The binder covers a surface of a YjcQ family protein from Fusobacterium where aromatic and aliphatic side chains lie among charged ones, many of them acidic. It is a 65-residue minibinder that meets this surface with its second and third helices and the loop between them.

Target sequence: MKDYFVSMYQILKLIEYCSHQDRFDYSLFEEDNLQISDKELKIILKNILNEELITGIILFPNLDGFKAVSPQLTTKGYEYLAENSSMKKAYKIAKEIKGWFPGF

Starting binder: SLEEYRRAFSEIVKKYPTEKVIELYDDFLAVVEQYEQSKNKERGRRRALRYSRLLLEQMKAVVAQ

All structures and effects described here are computed, and none has been checked by experiment. Each trial makes replacements in the reference, the best design up to that point, and is compared with it.

## Trial 1: Asp27 and Tyr51

Replacing binder Asp27 with Phe and Tyr51 with Phe brings a large predicted loss. In the reference, Asp27 on helix 2 forms a salt bridge with target Lys67, while Tyr51 on helix 3 hydrogen-bonds to target Asp38 and the Asp64 backbone. Phenylalanine side chains can do neither job. The variant has no reliable placement, and this trial cannot separate the two effects.

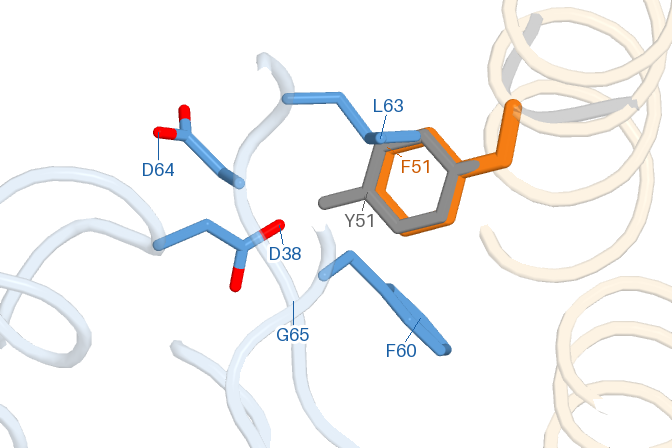
Tyr51 to Phe, overlaid on the reference pose near target Asp38, Leu63 and Asp64, with the old side chain gray, the new one orange and target residues blue. These views use one predicted model apiece and draw its polar contacts as dashes; the text counts only contacts that most of the models share.

## Trial 2: Asp27

Binder Asp27 to Trp is predicted to impair binding. The indole spreads over target Ile58, Leu59, Phe60, Pro61 and Lys67, but Lys67 loses its salt bridges to both this position and binder Asp26. Touching more surface is not enough, perhaps because so bulky a ring disturbs its neighbours.

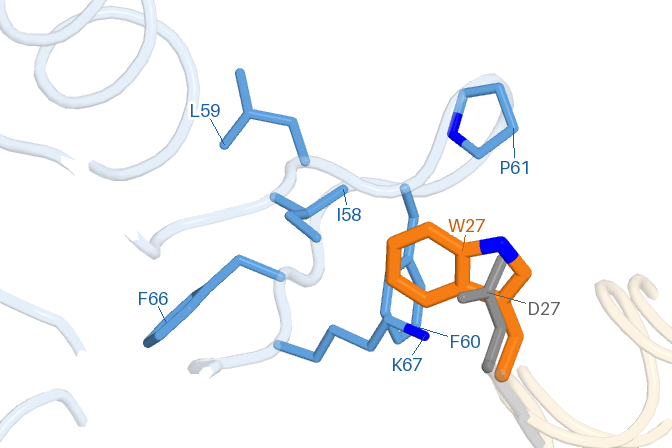
Asp27 to Trp beside target Ile58, Phe60, Pro61 and Lys67.

## Trial 3: Ala30

With binder Ala30 changed to Glu, the modelled interaction gets weaker. The alanine on helix 2 rests against target Lys67. Glutamate might seem a natural partner for lysine, yet the variant's position is uncertain; a long, charged side chain may not fit here.

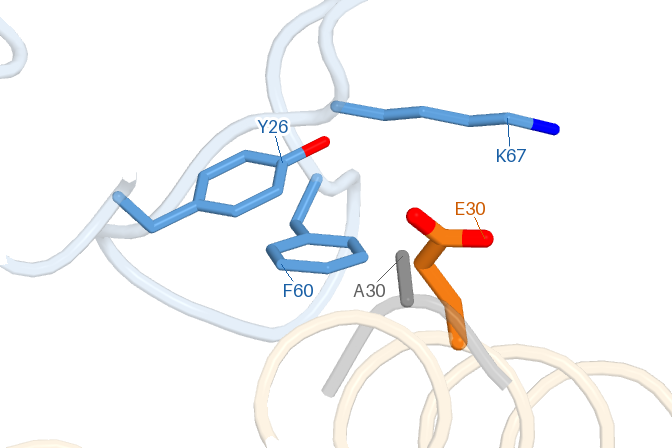
Ala30 to Glu near target Tyr26, Phe60 and Lys67.

## Trial 4: Gln34 and Gln37

Binder Gln34 to Leu with Gln37 to His is predicted to be very harmful. Both helix 2 glutamines lie against target Tyr26. Gln34 also hydrogen-bonds to the target backbone at Phe66, and Gln37 at Phe24 and Tyr26. No dependable pose emerges, plausibly because leucine cannot make such bonds and histidine presents its polar atoms differently.

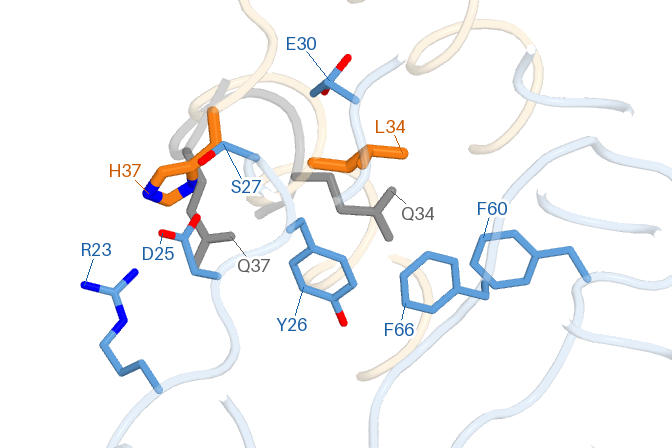
Gln34 to Leu and Gln37 to His around target Tyr26 and Phe66.

## Trial 5: Asp26 and Gln37

Changing binder Asp26 to Gly and Gln37 to Glu produces a steep predicted loss, with no trustworthy pose. Glycine removes a salt bridge to target Lys67 and tends to loosen helices. Glutamate keeps glutamine's shape but cannot donate a hydrogen bond to backbone carbonyls. Either could contribute.

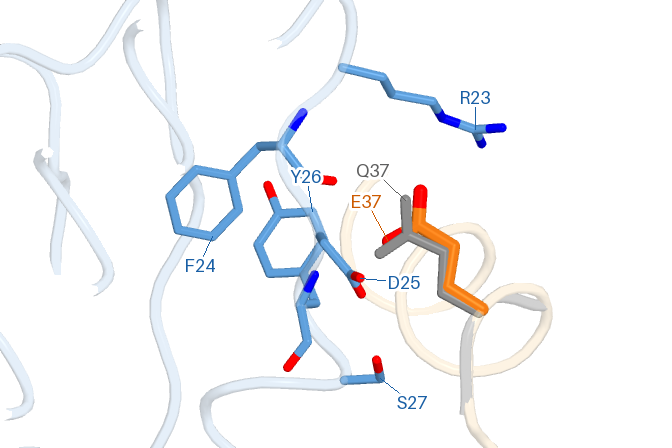
Gln37 to Glu, overlaid on the reference pose near target Phe24 and Tyr26.

## Trial 6: Ser38

Binder Ser38 to Gln is predicted to impair binding severely. This loop serine only grazes target Glu30, and the variant cannot be placed with assurance. The contacts do not explain so large an effect.

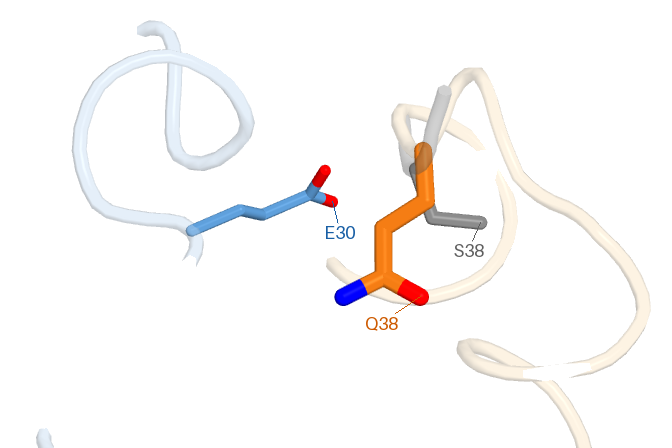
Ser38 to Gln, overlaid on the reference pose near target Glu30.

## Trial 7: Glu23 and Gln34

When binder Glu23 becomes Asp and Gln34 becomes Gly, the modelled interaction gets much weaker and the pose is unresolved. Glu23, on helix 2, has only slight contact with target Lys67. Glycine, however, gives up Gln34's contact with target Tyr26 and its bond to the Phe66 backbone, making it the likelier, though unproven, cause.

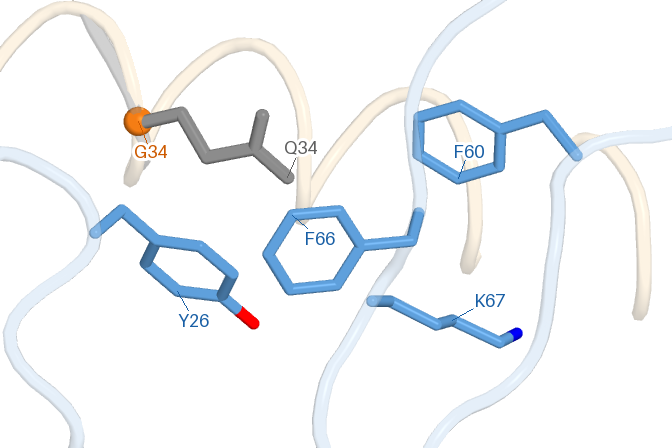
Gln34 to Gly, overlaid on the reference pose near target Tyr26 and Phe66.

## Trial 8: Leu55

Binder Leu55 to Gln is predicted to be harmful. The leucine on helix 3 just brushes target Leu63. The variant's placement is doubtful, but a polar amide may be a poor neighbour for that hydrophobic side chain.

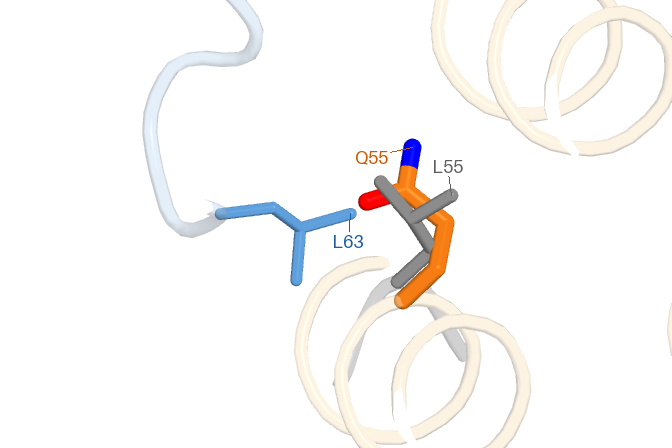
Leu55 to Gln beside target Leu63.

## Trial 9: Asp27 and Asn40

Binder Asp27 to Phe together with Asn40 to Glu gives a large predicted loss. Phenylalanine removes the salt bridge to target Lys67. Asn40, in the loop, sits at the fringe of target Glu30 and Asp32, which could repel an added negative charge. Without a credible pose, this remains conjecture.

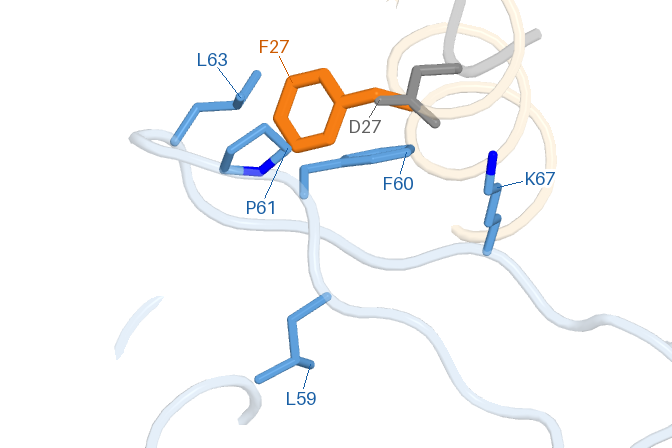
Asp27 to Phe, overlaid on the reference pose near target Phe60, Pro61 and Lys67.

## Trial 10: Tyr51

Binder Tyr51 to His is predicted to be harmless, with no clear gain, so the reference stays. Histidine keeps the contacts with target Leu63 and Asp64, including the backbone bond, and trades the hydrogen bond to Asp38 for one to Asp64. Binder Arg50 also gains a salt bridge to Asp64. The exchanges appear to balance.

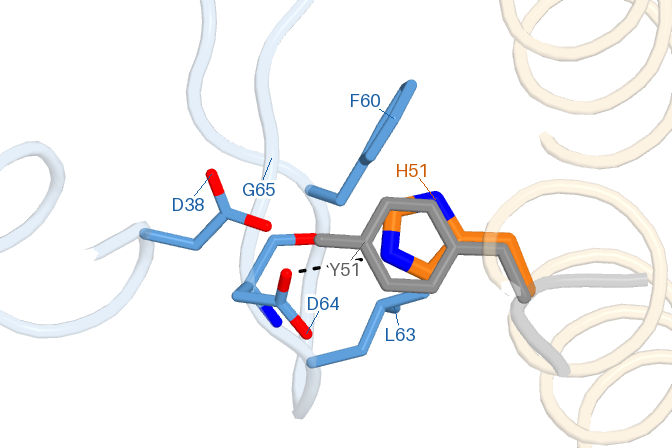
Tyr51 to His among target Asp38, Leu63 and Asp64.

## Trial 11: Glu23 and Arg47

The modelled interaction gets weaker with binder Glu23 to Met and Arg47 to Gln. Methionine, like the glutamate, hardly reaches target Lys67. On helix 3, Arg47's salt bridge to target Asp38 becomes a neutral hydrogen bond. Losing positive charge opposite an acidic surface is a plausible cause, although it is not isolated.

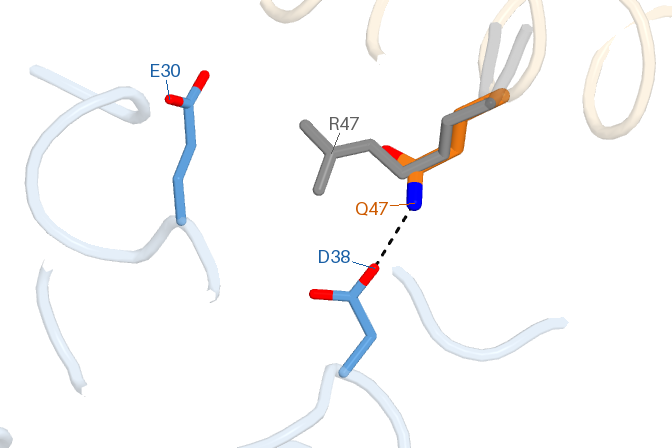
Arg47 to Gln near target Glu30 and Asp38.

## Trial 12: Glu33

Binder Glu33 to Phe leads to a predicted loss and an uncertain pose. The glutamate on helix 2 pairs with target Arg23 and leans on Tyr26. An aromatic ring might suit the tyrosine, but presumably cannot make up for the salt bridge.

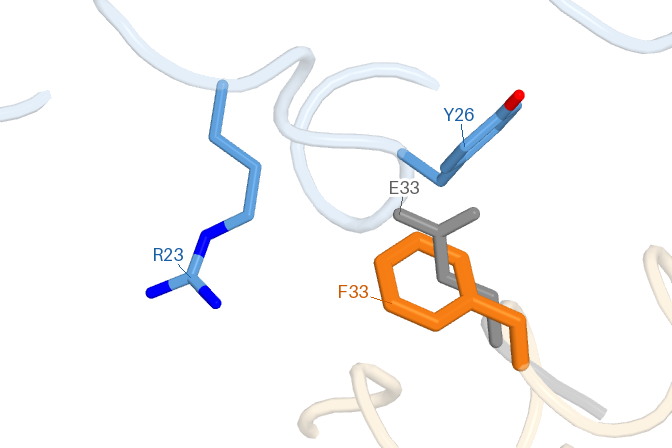
Glu33 to Phe near target Arg23 and Tyr26.

## Trial 13: Leu55

Shortening binder Leu55 to Ala is predicted to be very harmful, and leaves no settled pose. Its light contact with target Leu63 hardly accounts for this. Taken with the glutamine result, it suggests that hydrophobic bulk matters here, possibly to support the binder's own fold.

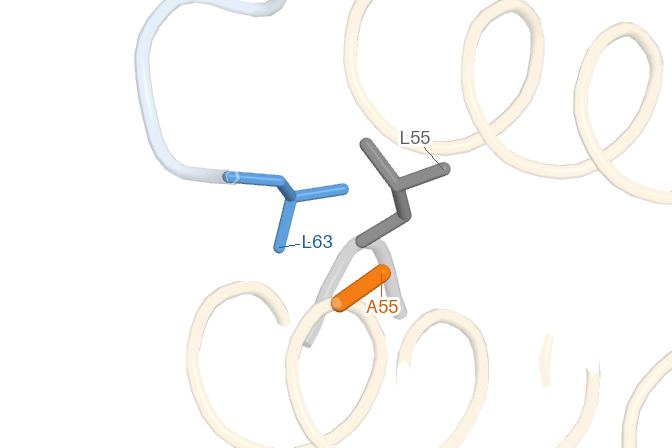
Leu55 to Ala beside target Leu63.

## Trial 14: Asp27

Binder Asp27 to Phe, on its own, is predicted to improve binding and becomes the reference. The ring forfeits the salt bridge to target Lys67 but nestles against Ile58, Phe60, Pro61 and Lys67, while binder Tyr51 gains contact with Phe60. This largely hydrophobic patch seems to suit a ring smaller than tryptophan's. The losses in trials 1 and 9 therefore point to Tyr51 to Phe and Asn40 to Glu, at least in combination with Phe27.

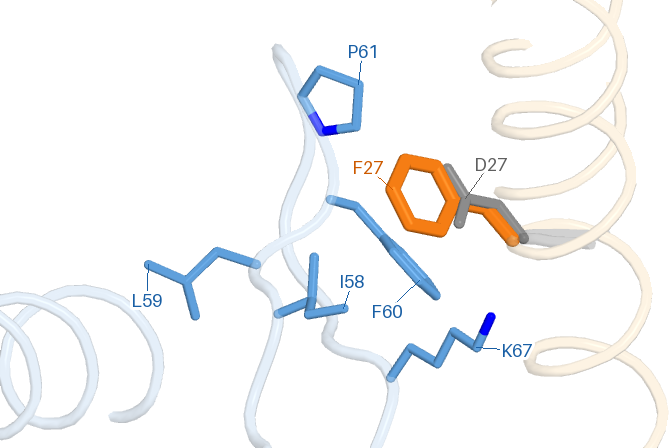
Asp27 to Phe against target Ile58, Phe60, Pro61 and Lys67.

## Trial 15: Ile22 and Ala30

Binder Ile22 to Lys with Ala30 to Thr is predicted to be helpful, and both are carried forward. Position 22, on helix 2, makes no lasting target contact before or after. Threonine keeps alanine's contacts with target Phe60 and Lys67 and adds Tyr26, although binder Tyr51 loses touch with Phe60. A compact, uncharged side chain may fill space that glutamate could not use, but the credit cannot be divided.

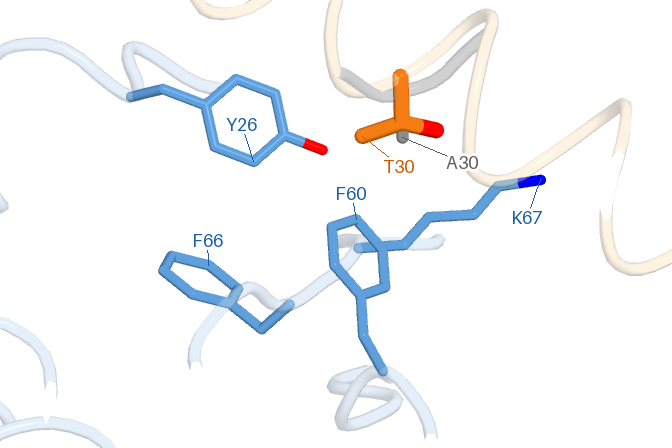
Ala30 to Thr among target Tyr26, Phe60 and Lys67.

## Trial 16: Val31 and Gln37

Binder Val31 to Ile and Gln37 to Val together are predicted to impair binding sharply. Isoleucine on helix 2 retains contact with target Phe60. Val37 loses glutamine's backbone bonds to target Phe24 and Tyr26, and only skims Tyr26 and Ser27. Binder Glu33 also loses its salt bridge to target Arg23, and new polar contacts elsewhere do not compensate. Every pair that replaces Gln37 fares badly, suggesting that its amide is an anchor.

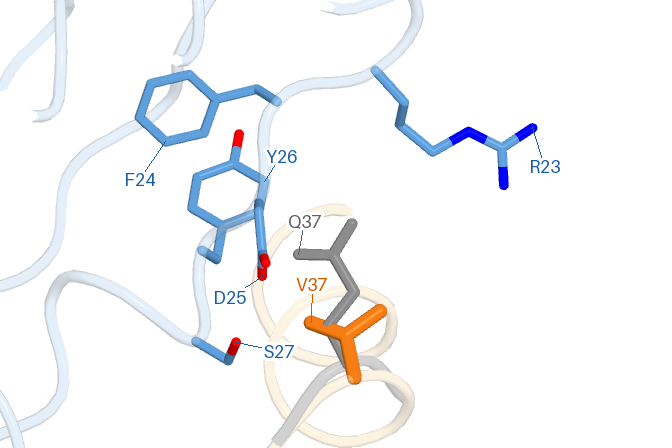
Gln37 to Val near target Phe24, Tyr26 and Ser27.

## Trial 17: Tyr51

Binder Tyr51 to Arg yields a large predicted gain and becomes the reference. Tyrosine offered a hydrogen bond to target Asp38; arginine forms salt bridges with Asp38 and Asp64, bonds to the Asp64 backbone and still lies along Leu63. Binder Arg50 gains a salt bridge to Asp64, while Arg47 gives up Asp38. This acidic site appears to accept polar tyrosine or histidine but to prefer a full positive charge.

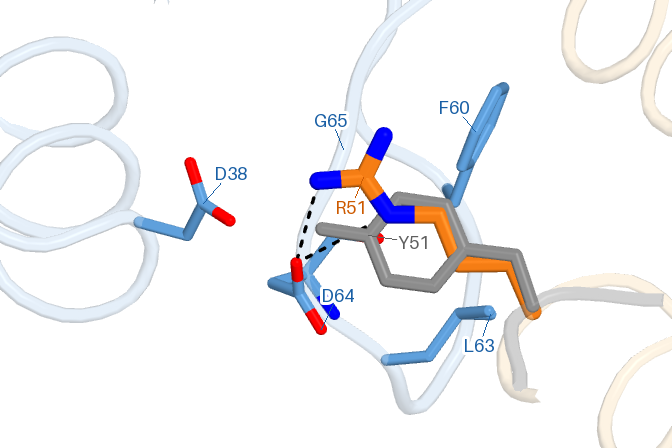
Tyr51 to Arg among target Asp38, Leu63 and Asp64.

## What the target wants

The best design overall carries Lys22, Phe27, Thr30 and Arg51. It has a confidently modelled interface and is predicted to bind much better than the start.

Final binder: SLEEYRRAFSEIVKKYPTEKVKELYDFFLTVVEQYEQSKNKERGRRRALRRSRLLLEQMKAVVAQ

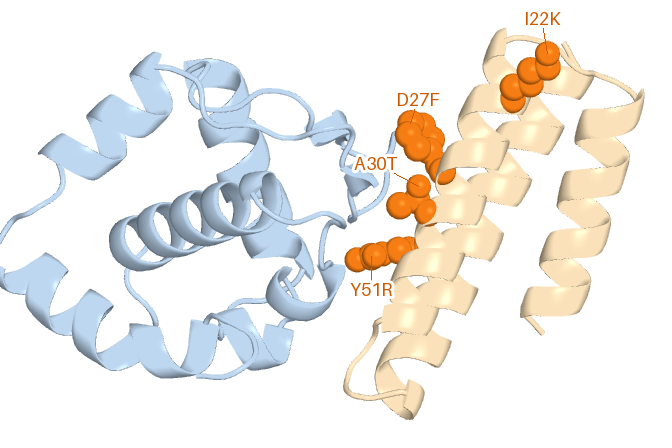
The final complex, with the target pale blue, the binder pale orange and side chains that differ from the start as orange spheres.

On helix 2, the predictions favor Phe27, compact Thr30 and Val31 around target Phe60, with Glu33 facing target Arg23. They favor keeping binder Gln34 and Gln37, whose amides bond to the target backbone as they lie against Tyr26.

On helix 3, they favor positive charge: binder Arg43 meets target Asp32, Arg47 now meets Glu30, Arg50 meets Asp64, and Arg51 spans Asp38 and Asp64. Binder Leu54 and Leu55 supply hydrophobic cover for target Leu63, and Gln58 bonds to the backbone of target Pro61.

In the binder, the predictions argue against tryptophan at 27, glutamate at 30, phenylalanine at 33, glutamine at 38, and glutamine or alanine at 55. On the weaker evidence of paired replacements, they also discourage removing the amides at 34 and 37, adding an acid at 40, neutralizing 47 or making 51 nonpolar.